Nanobody mutations against a putative head-tail connector protein

The surface this nanobody covers on its target, a putative head-tail connector protein or one domain of it, is mostly helical. It runs along a helix near the C-terminus and across to the end of an earlier helix and its adjoining loop. Each effect described here rests on a computed assessment of a predicted interface, so neither structures nor outcomes are measured.

Target sequence: MTSEQKKALLVTVKNHLRVTWDEEDEDLISMIDRAIAYFKSVTGADLDFTVEGQARQLLLERCRYVYNRSTEEFENNFRHEIINLQFRVAIDERRERLGKT

Starting nanobody: QVQLVESGGGLVQTGGSLRLSCAASGRSLIVYTVGWFRQAPGKEREFVSSINWNGDGTFYANSVKGRFTISRDNAKNTVYLQMNSLKAEDTAVYYCAAVVLPTPEFTNPEDYDYWGQGTQVTVSS

The two are predicted to dock like this:
Amino acid sequence: MTSEQKKALLVTVKNHLRVTWDEEDEDLISMIDRAIAYFKSVTGADLDFTVEGQARQLLLERCRYVYNRSTEEFENNFRHEIINLQFRVAIDERRERLGKT
Amino acid sequence: QVQLVESGGGLVQTGGSLRLSCAASGRSLIVYTVGWFRQAPGKEREFVSSINWNGDGTFYANSVKGRFTISRDNAKNTVYLQMNSLKAEDTAVYYCAAVVLPTPEFTNPEDYDYWGQGTQVTVSS
């Protein structure tokens, strides 16, 4: 992810959190980086968070839960969505192996 | 990519026990059906056991029912095969395999996408 892409993602996350001040930007960037690493850990893939989709929406919700100190509740509340993302990643990888362009 | 590595094989006497491990890397096994297959010299690779993605469905070849137990530990990203009451005919190279499809009833090797390199099990009298 480029610096420009991360800056754009920060703006999106701040809007999602309703944060209008800049004093937390360094902390929020760190939170976003950890959330990206979290989704890499649970899916085994580098996901594209720059496009609209399930991965981007889950990232925004992960950030909101972490920001509000409710991290454990994220996994409980989004268990089915995380599993669906894991399935989609695995199915897409299988399709690529079987010769789709 | 899923990379699978079997371990726990070895030499054991008839009636003994072994526990095989299939450790995965690169991706969580949580959405995968995992199967164990075995191949003795001069024979085709045959199905032994499988476990579905969430662990609530297991399937066994008739030749191992009651003696072998498949299980999974998603926290360790590992599938196990507990082999009890081993017989000489259990001697083979044991392979684990994975596929993203949702049922454990895949008994043909061609249904599986990812394979380990195998671990030797030798049962002596």

Numbering is sequential along each chain, not by an antibody scheme. At the start, the binder's Ile30, Val31 and Tyr32 (CDR1), Trp53 (CDR2) and Val100 (CDR3) cover a largely hydrophobic patch formed by the target's Ile83, Gln86, Phe87, Ala90 and Ile91. The binder's Arg27 reaches target Thr43 and Glu93, and its Asp113 pairs with target Arg94 and Arg97. Each mutant is compared with the parent sequence, meaning the best design so far, and its mutations are carried forward only where stated.

Mutant 1. Consider D113Y, which is predicted to worsen binding greatly. In the parent, Asp113 of CDR3 lies against the target's Arg94 and Arg97 and forms salt bridges with both. The mutant cannot be placed reliably on the target, plausibly because an uncharged ring leaves those arginines without their acidic partner.

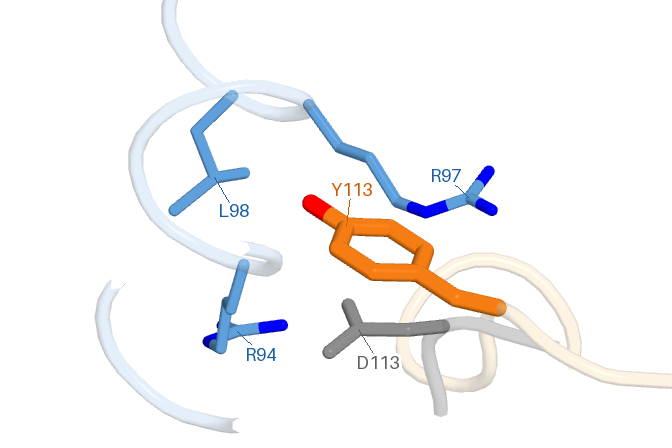
D113Y beside target Arg94, Arg97 and Leu98, with the old side chain gray, the new one orange and target residues blue. Dashes in these pictures mark polar contacts in a single prediction; some don't hold up in repeat predictions, and the text doesn't count them.

Mutant 2. For F106Y, the computed effect on binding is neutral. Neither phenylalanine nor tyrosine at this CDR3 position makes lasting contact with the target, so the added hydroxyl appears to have nothing to engage.

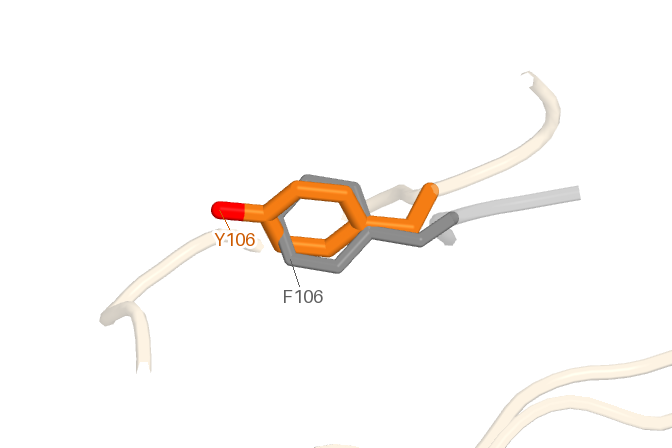
F106Y, with no target residue close enough to draw.

Mutant 3. The predicted binding call for R27H is essentially no change. Histidine keeps the hydrogen bond that Arg27 of CDR1 makes to the backbone of target Thr43 and rests against Gly44, but gives up the salt bridge to Glu93. That charge pair seems dispensable here, or else the new packing compensates.

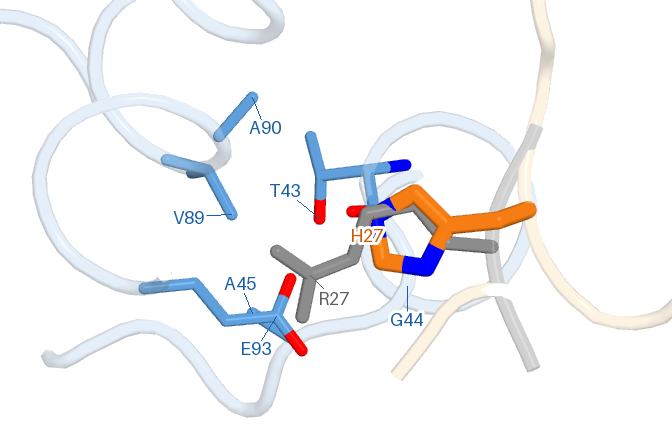
R27H near target Thr43, Gly44 and Glu93.

Mutant 4. Together, G26L, R27V and I30W are unfavorable for modelled binding. In the parent's CDR1, Gly26 grazes target Gly44, Arg27 engages Thr43 and Glu93, and Ile30 sits on Ile83. No dependable binding arrangement emerges for the mutant. Valine cannot make arginine's polar contacts and tryptophan may be too large, but no single mutation can be blamed.

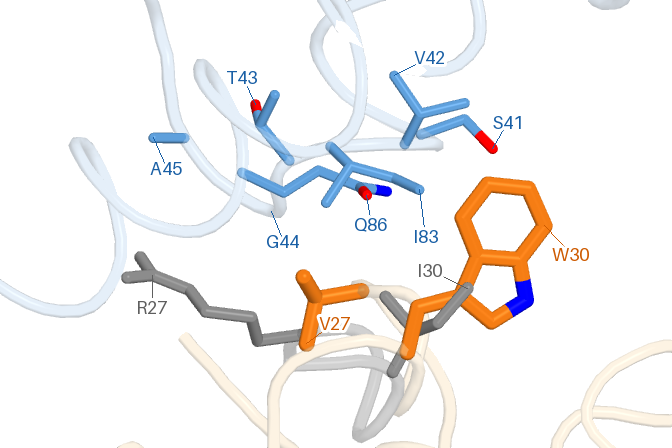
R27V and I30W with target Thr43, Gly44, Ile83 and Gln86.

Mutant 5. As far as predicted binding goes, V100W is severely detrimental. Val100 of CDR3 nestles among the target's Phe87, Ala90, Ile91 and Arg94, and with tryptophan there the binder's position becomes uncertain. A site that encloses a small branched side chain probably lacks room for an indole.

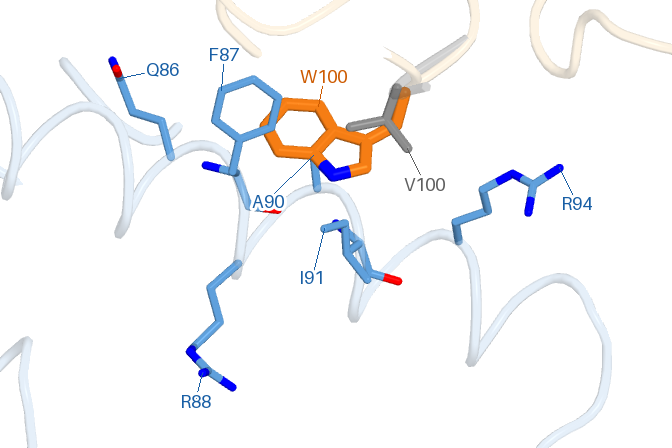
V100W, laid onto the parent's pose, among target Phe87, Ala90, Ile91 and Arg94.

Mutant 6. Given G26N, binding is expected to improve. Gly26 of CDR1 only brushes target Gly44, and asparagine just as lightly brushes Ser41 and Gly44. The firmer additions are in CDR3, where Leu101 now lies against target Arg94 and Tyr114 hydrogen-bonds to Arg97. The benefit may be indirect, perhaps through how the loops sit. G26N joins the parent sequence.

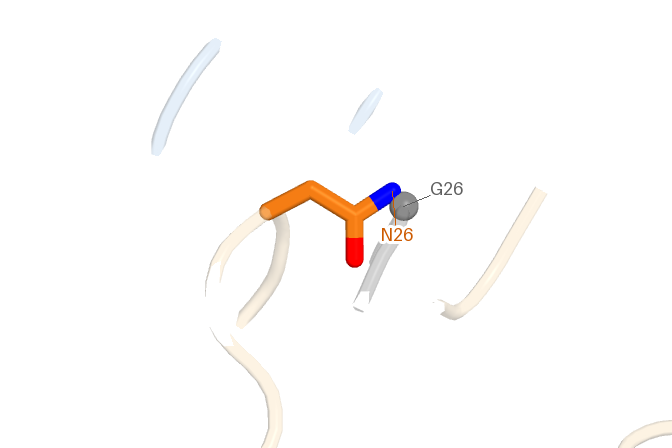
G26N, with no target residue within drawing range.

Mutant 7. Consider S28F, I30L and V31I, which together are predicted to weaken binding sharply. In the parent's CDR1, Ser28 skims target Ser41, Val42 and Gln86, Ile30 meets Ile83, and Val31 meets Gln86 and Phe87. The mutant finds no convincing placement. Added bulk may crowd this close-lying loop, though the mutations cannot be judged separately.

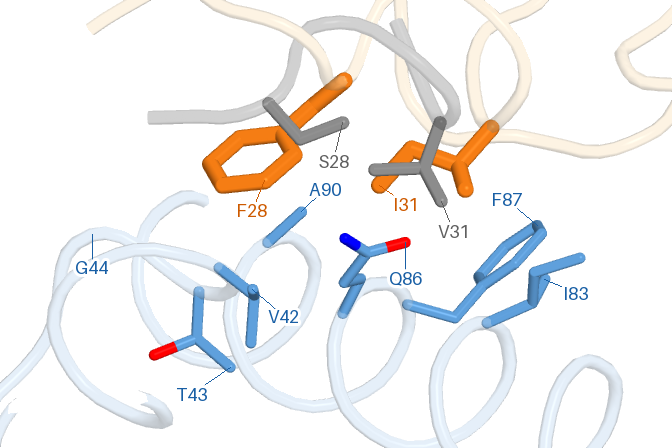
V31I and S28F with target Val42, Ile83, Gln86 and Phe87.

Mutant 8. For N26H, the computed effect is unfavorable for binding. Histidine loses asparagine's light touch on target Ser41 and Gly44, and the hydrogen bond from the binder's Tyr114 to target Arg97 disappears. Such faint local contacts explain little, so an effect on loop shape is again possible.

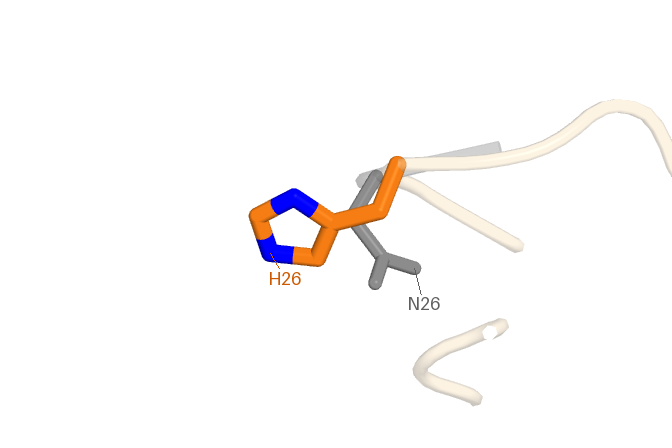
N26H, with the parent laid onto the mutant's pose and no target residue near enough to show.

Mutant 9. The predicted binding call for V31P is a gain. Proline keeps valine's packing on target Gln86 and Phe87 and adds Ala90. Around it, the binder's Ser28 settles on target Val42, Ile30 shifts from Ile83 to Gln86, and Trp53 picks up Ile83. The compact ring may both fit the helix face and stiffen CDR1. The Leu101 contact and Tyr114 hydrogen bond gained with G26N vanish, so neither appears essential. V31P is carried forward.

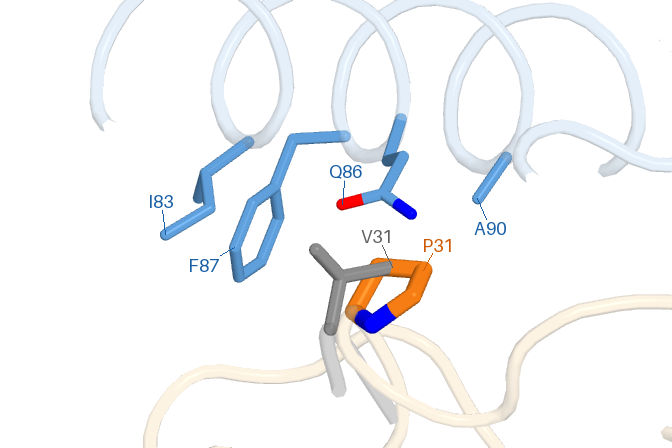
V31P against target Ile83, Gln86, Phe87 and Ala90.

Mutant 10. G57S has no appreciable effect on modelled binding. This CDR2 position stays clear of the target as glycine or serine. The binder's Ile30 regains target Ile83, without evident benefit.

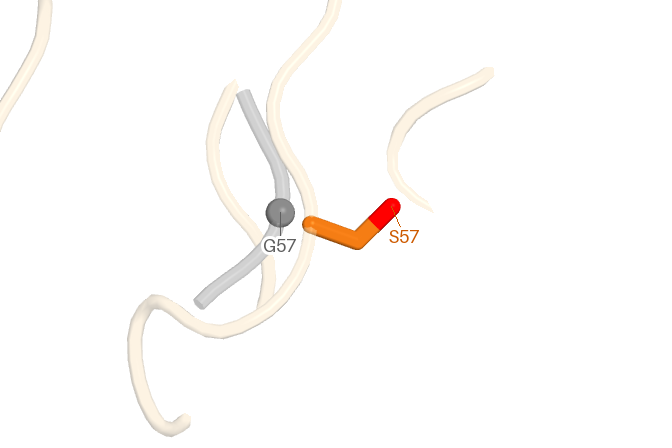
G57S, with no target residue close enough to appear.

Mutant 11. As far as predicted binding goes, the set N26F, Y32W and Y114F is highly detrimental. The binder's Phe26 only grazes target Ser41, Trp32 sits on Ala90 as tyrosine did, and Phe114 lies against Arg97, which tyrosine merely skimmed along with Glu93. Ser28 loses target Val42. These modest shifts do not account for so large a drop, although bigger rings in CDR1 might disturb the loop.

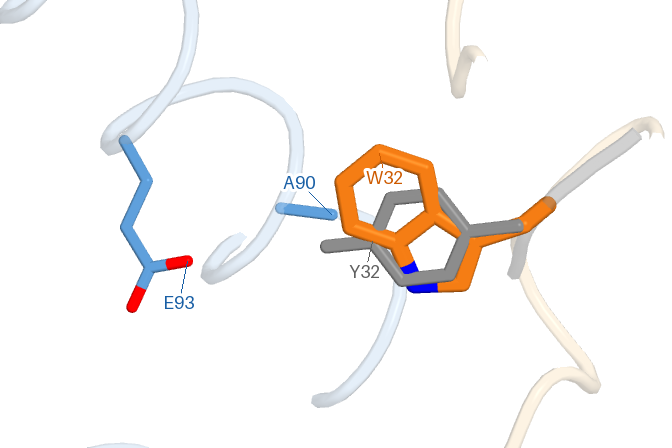
Y32W beside target Ala90 and Glu93.

Mutant 12. Given Y32L, D113E and Y114S, binding is expected to be much diminished. The binder's Leu32 no longer reaches target Ala90, and Ser114 makes no stable contact. Glu113 keeps the salt bridges to Arg94 and Arg97 but packs only against Arg94, while the binder's Gln1 comes to rest on Arg97. Preserving the charge pairs is thus not enough. Losing the aromatic rings may be the cost, but glutamate's extra length could also contribute.

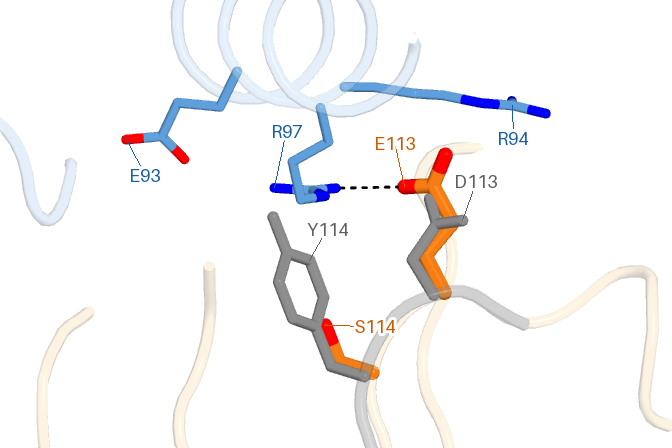
D113E and Y114S with target Glu93, Arg94 and Arg97.

Mutant 13. Consider N26S, S28E and Y114I, jointly predicted to worsen binding substantially. The binder's Asn26 and Tyr114 touch the target only lightly, whereas Ser28 sits against target Val42. The mutant's position cannot be established with confidence. A longer, charged side chain beside that valine is a possible cause, though it is not tested alone.

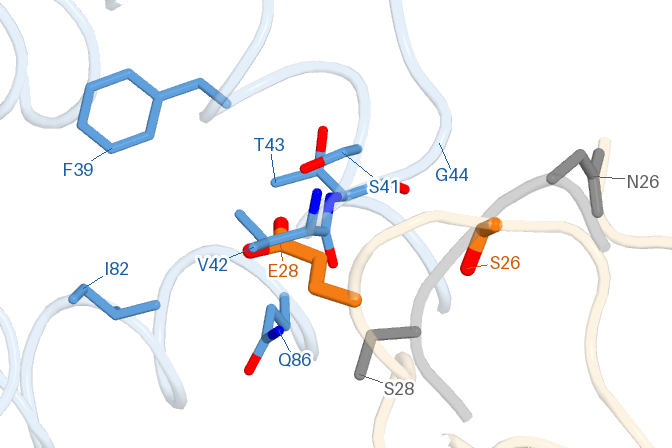
S28E and N26S, laid onto the parent's pose, near target Ser41, Val42, Gly44 and Gln86.

Mutant 14. For R27K, the computed effect on binding is unfavorable. Lysine retains the salt bridge to target Glu93 and the contact with Gly44, but loses both the packing on Thr43 and the hydrogen bond to its backbone. Histidine, in an earlier parent, kept that bond without the salt bridge and was tolerated. Together they suggest that engaging Thr43 matters more than positive charge.

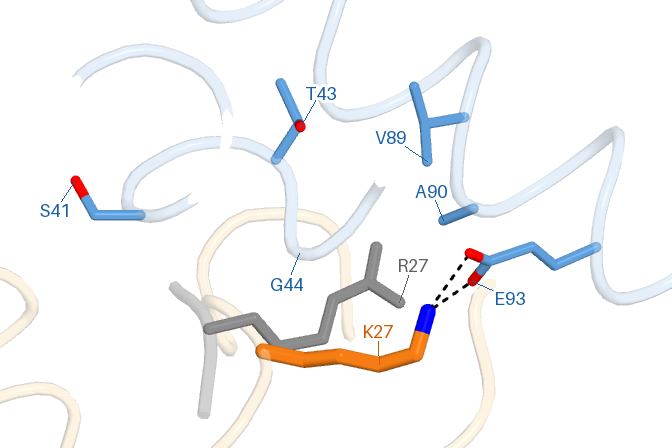
R27K near target Thr43, Gly44 and Glu93.

Mutant 15. The predicted binding call for D111T is little or no change. Aspartate and threonine at this CDR3 position both make only glancing contact with target Arg94, so this acid appears too peripheral to matter.

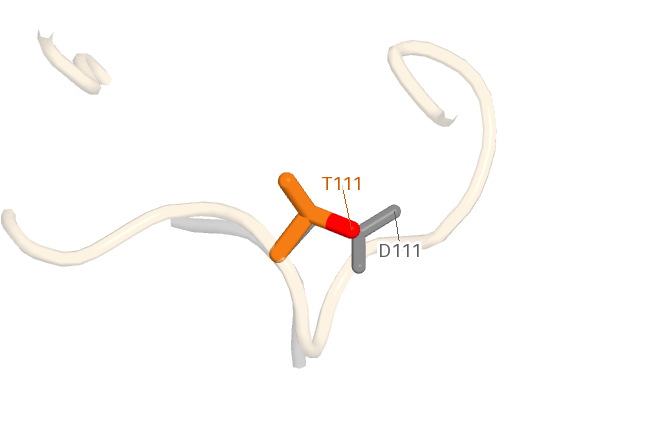
D111T, with no target residue near enough to draw.

Mutant 16. V99Y is unfavorable for modelled binding. Val99 of CDR3 just brushes target Arg94, tyrosine makes no sustained contact, and the binder's Trp53 comes away from target Ile83. The larger ring may upset the packing of the binder's own loops.

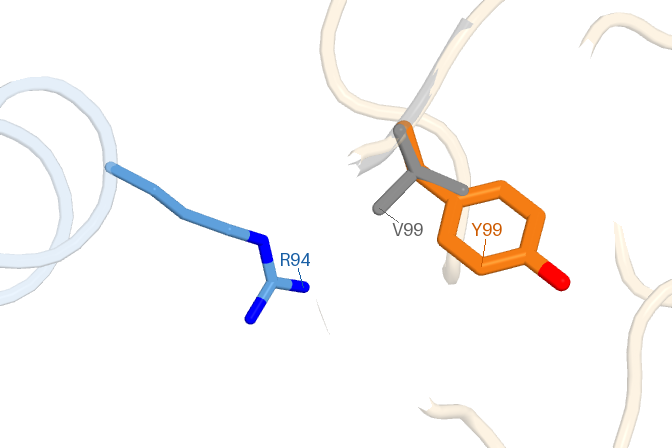
V99Y beside target Arg94.

Mutant 17. As far as predicted binding goes, the set Y32F, T33I and G57S is beneficial. The binder's Phe32 rests on target Ala90 as tyrosine did, and positions 33 and 57 remain off the target, so the contacts do not explain the gain. G57S alone was neutral in the same parent, which points tentatively to the CDR1 mutations without separating them. All three enter the parent sequence.

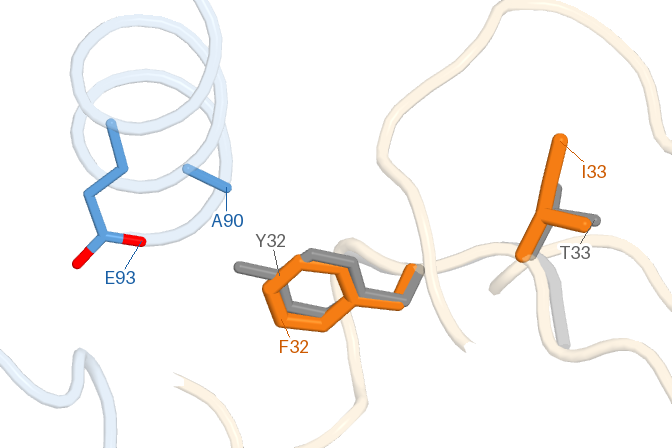
Y32F and T33I near target Ala90 and Glu93.

Mutant 18. Given P31D, binding is expected to fall steeply. Pro31 of CDR1 fits against target Gln86, Phe87 and Ala90, and with aspartate no trustworthy complex is predicted. Burying a charge on this largely nonpolar surface is probably costly, and proline's restraint on the loop is lost too.

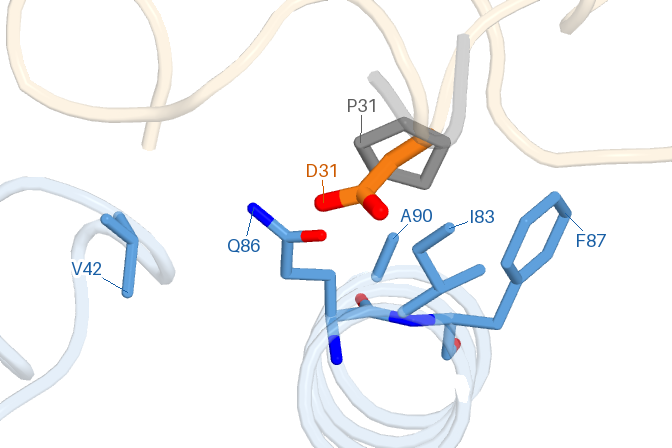
P31D, laid onto the parent's pose, with target Gln86, Phe87 and Ala90.

Mutant 19. Consider D113Y in the current parent sequence, where it is predicted to worsen binding. This time the binder stays in place. Tyr113 lies against target Arg94, Arg97 and Leu98, and Tyr114 gains a hydrogen bond to Glu93, but the salt bridges are gone. The binder's Val99 also loses target Arg94, and Val100 loses Ile91 and Arg94. Aromatic packing seems a poor substitute for the acid, which may also help seat CDR3.

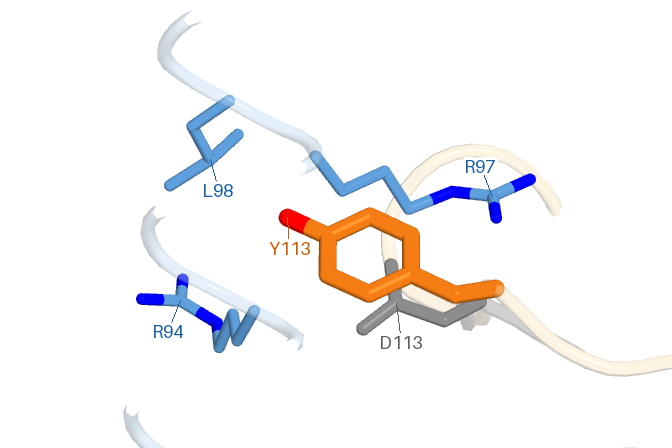
D113Y with target Arg94, Arg97 and Leu98.

The best design is mutant 17, which carries G26N, V31P, Y32F, T33I and G57S. Its interface is confidently modelled, and its predicted binding is far better than that of the starting nanobody.

Final nanobody: QVQLVESGGGLVQTGGSLRLSCAASNRSLIPFIVGWFRQAPGKEREFVSSINWNGDSTFYANSVKGRFTISRDNAKNTVYLQMNSLKAEDTAVYYCAAVVLPTPEFTNPEDYDYWGQGTQVTVSS

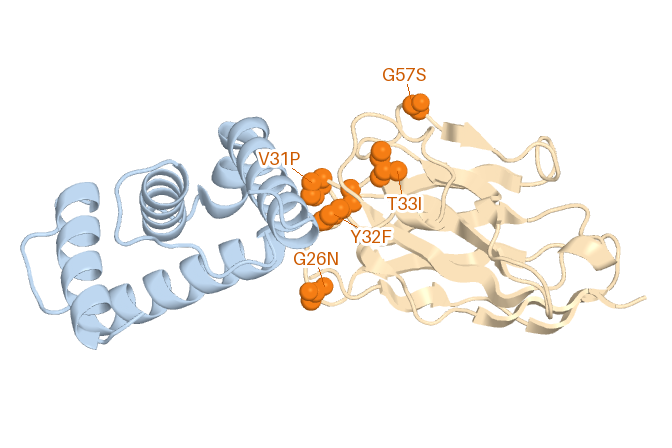
The whole final complex, with the target pale blue, the binder pale orange and side chains that differ from the start as orange spheres.

Against this target, the predictions favor compact nonpolar side chains on the helix face around Phe87 and Ala90: proline at binder position 31 and valine at 100. The binder's Ile30 and Trp53 cover the neighboring Ile83, and Phe32 lies over Ala90, though these are not tested singly. On one flank, the target's Arg94 and Arg97 call for an acid at position 113, with aspartate the supported choice. On the other, the Thr43 backbone appears to want a hydrogen-bond donor at position 27, arginine or histidine, while the binder's small Ser28 rests on Val42 and makes a backbone hydrogen bond to Ser41. Asparagine is preferred at 26, for reasons the contacts leave unclear.

The predictions disfavor large aromatics at binder positions 99 and 100, aspartate at 31, lysine at 27 and tyrosine at 113. Every combination that adds a bulky ring to CDR1 also fares worse. The single mutations tried at 57, 106 and 111 make little difference.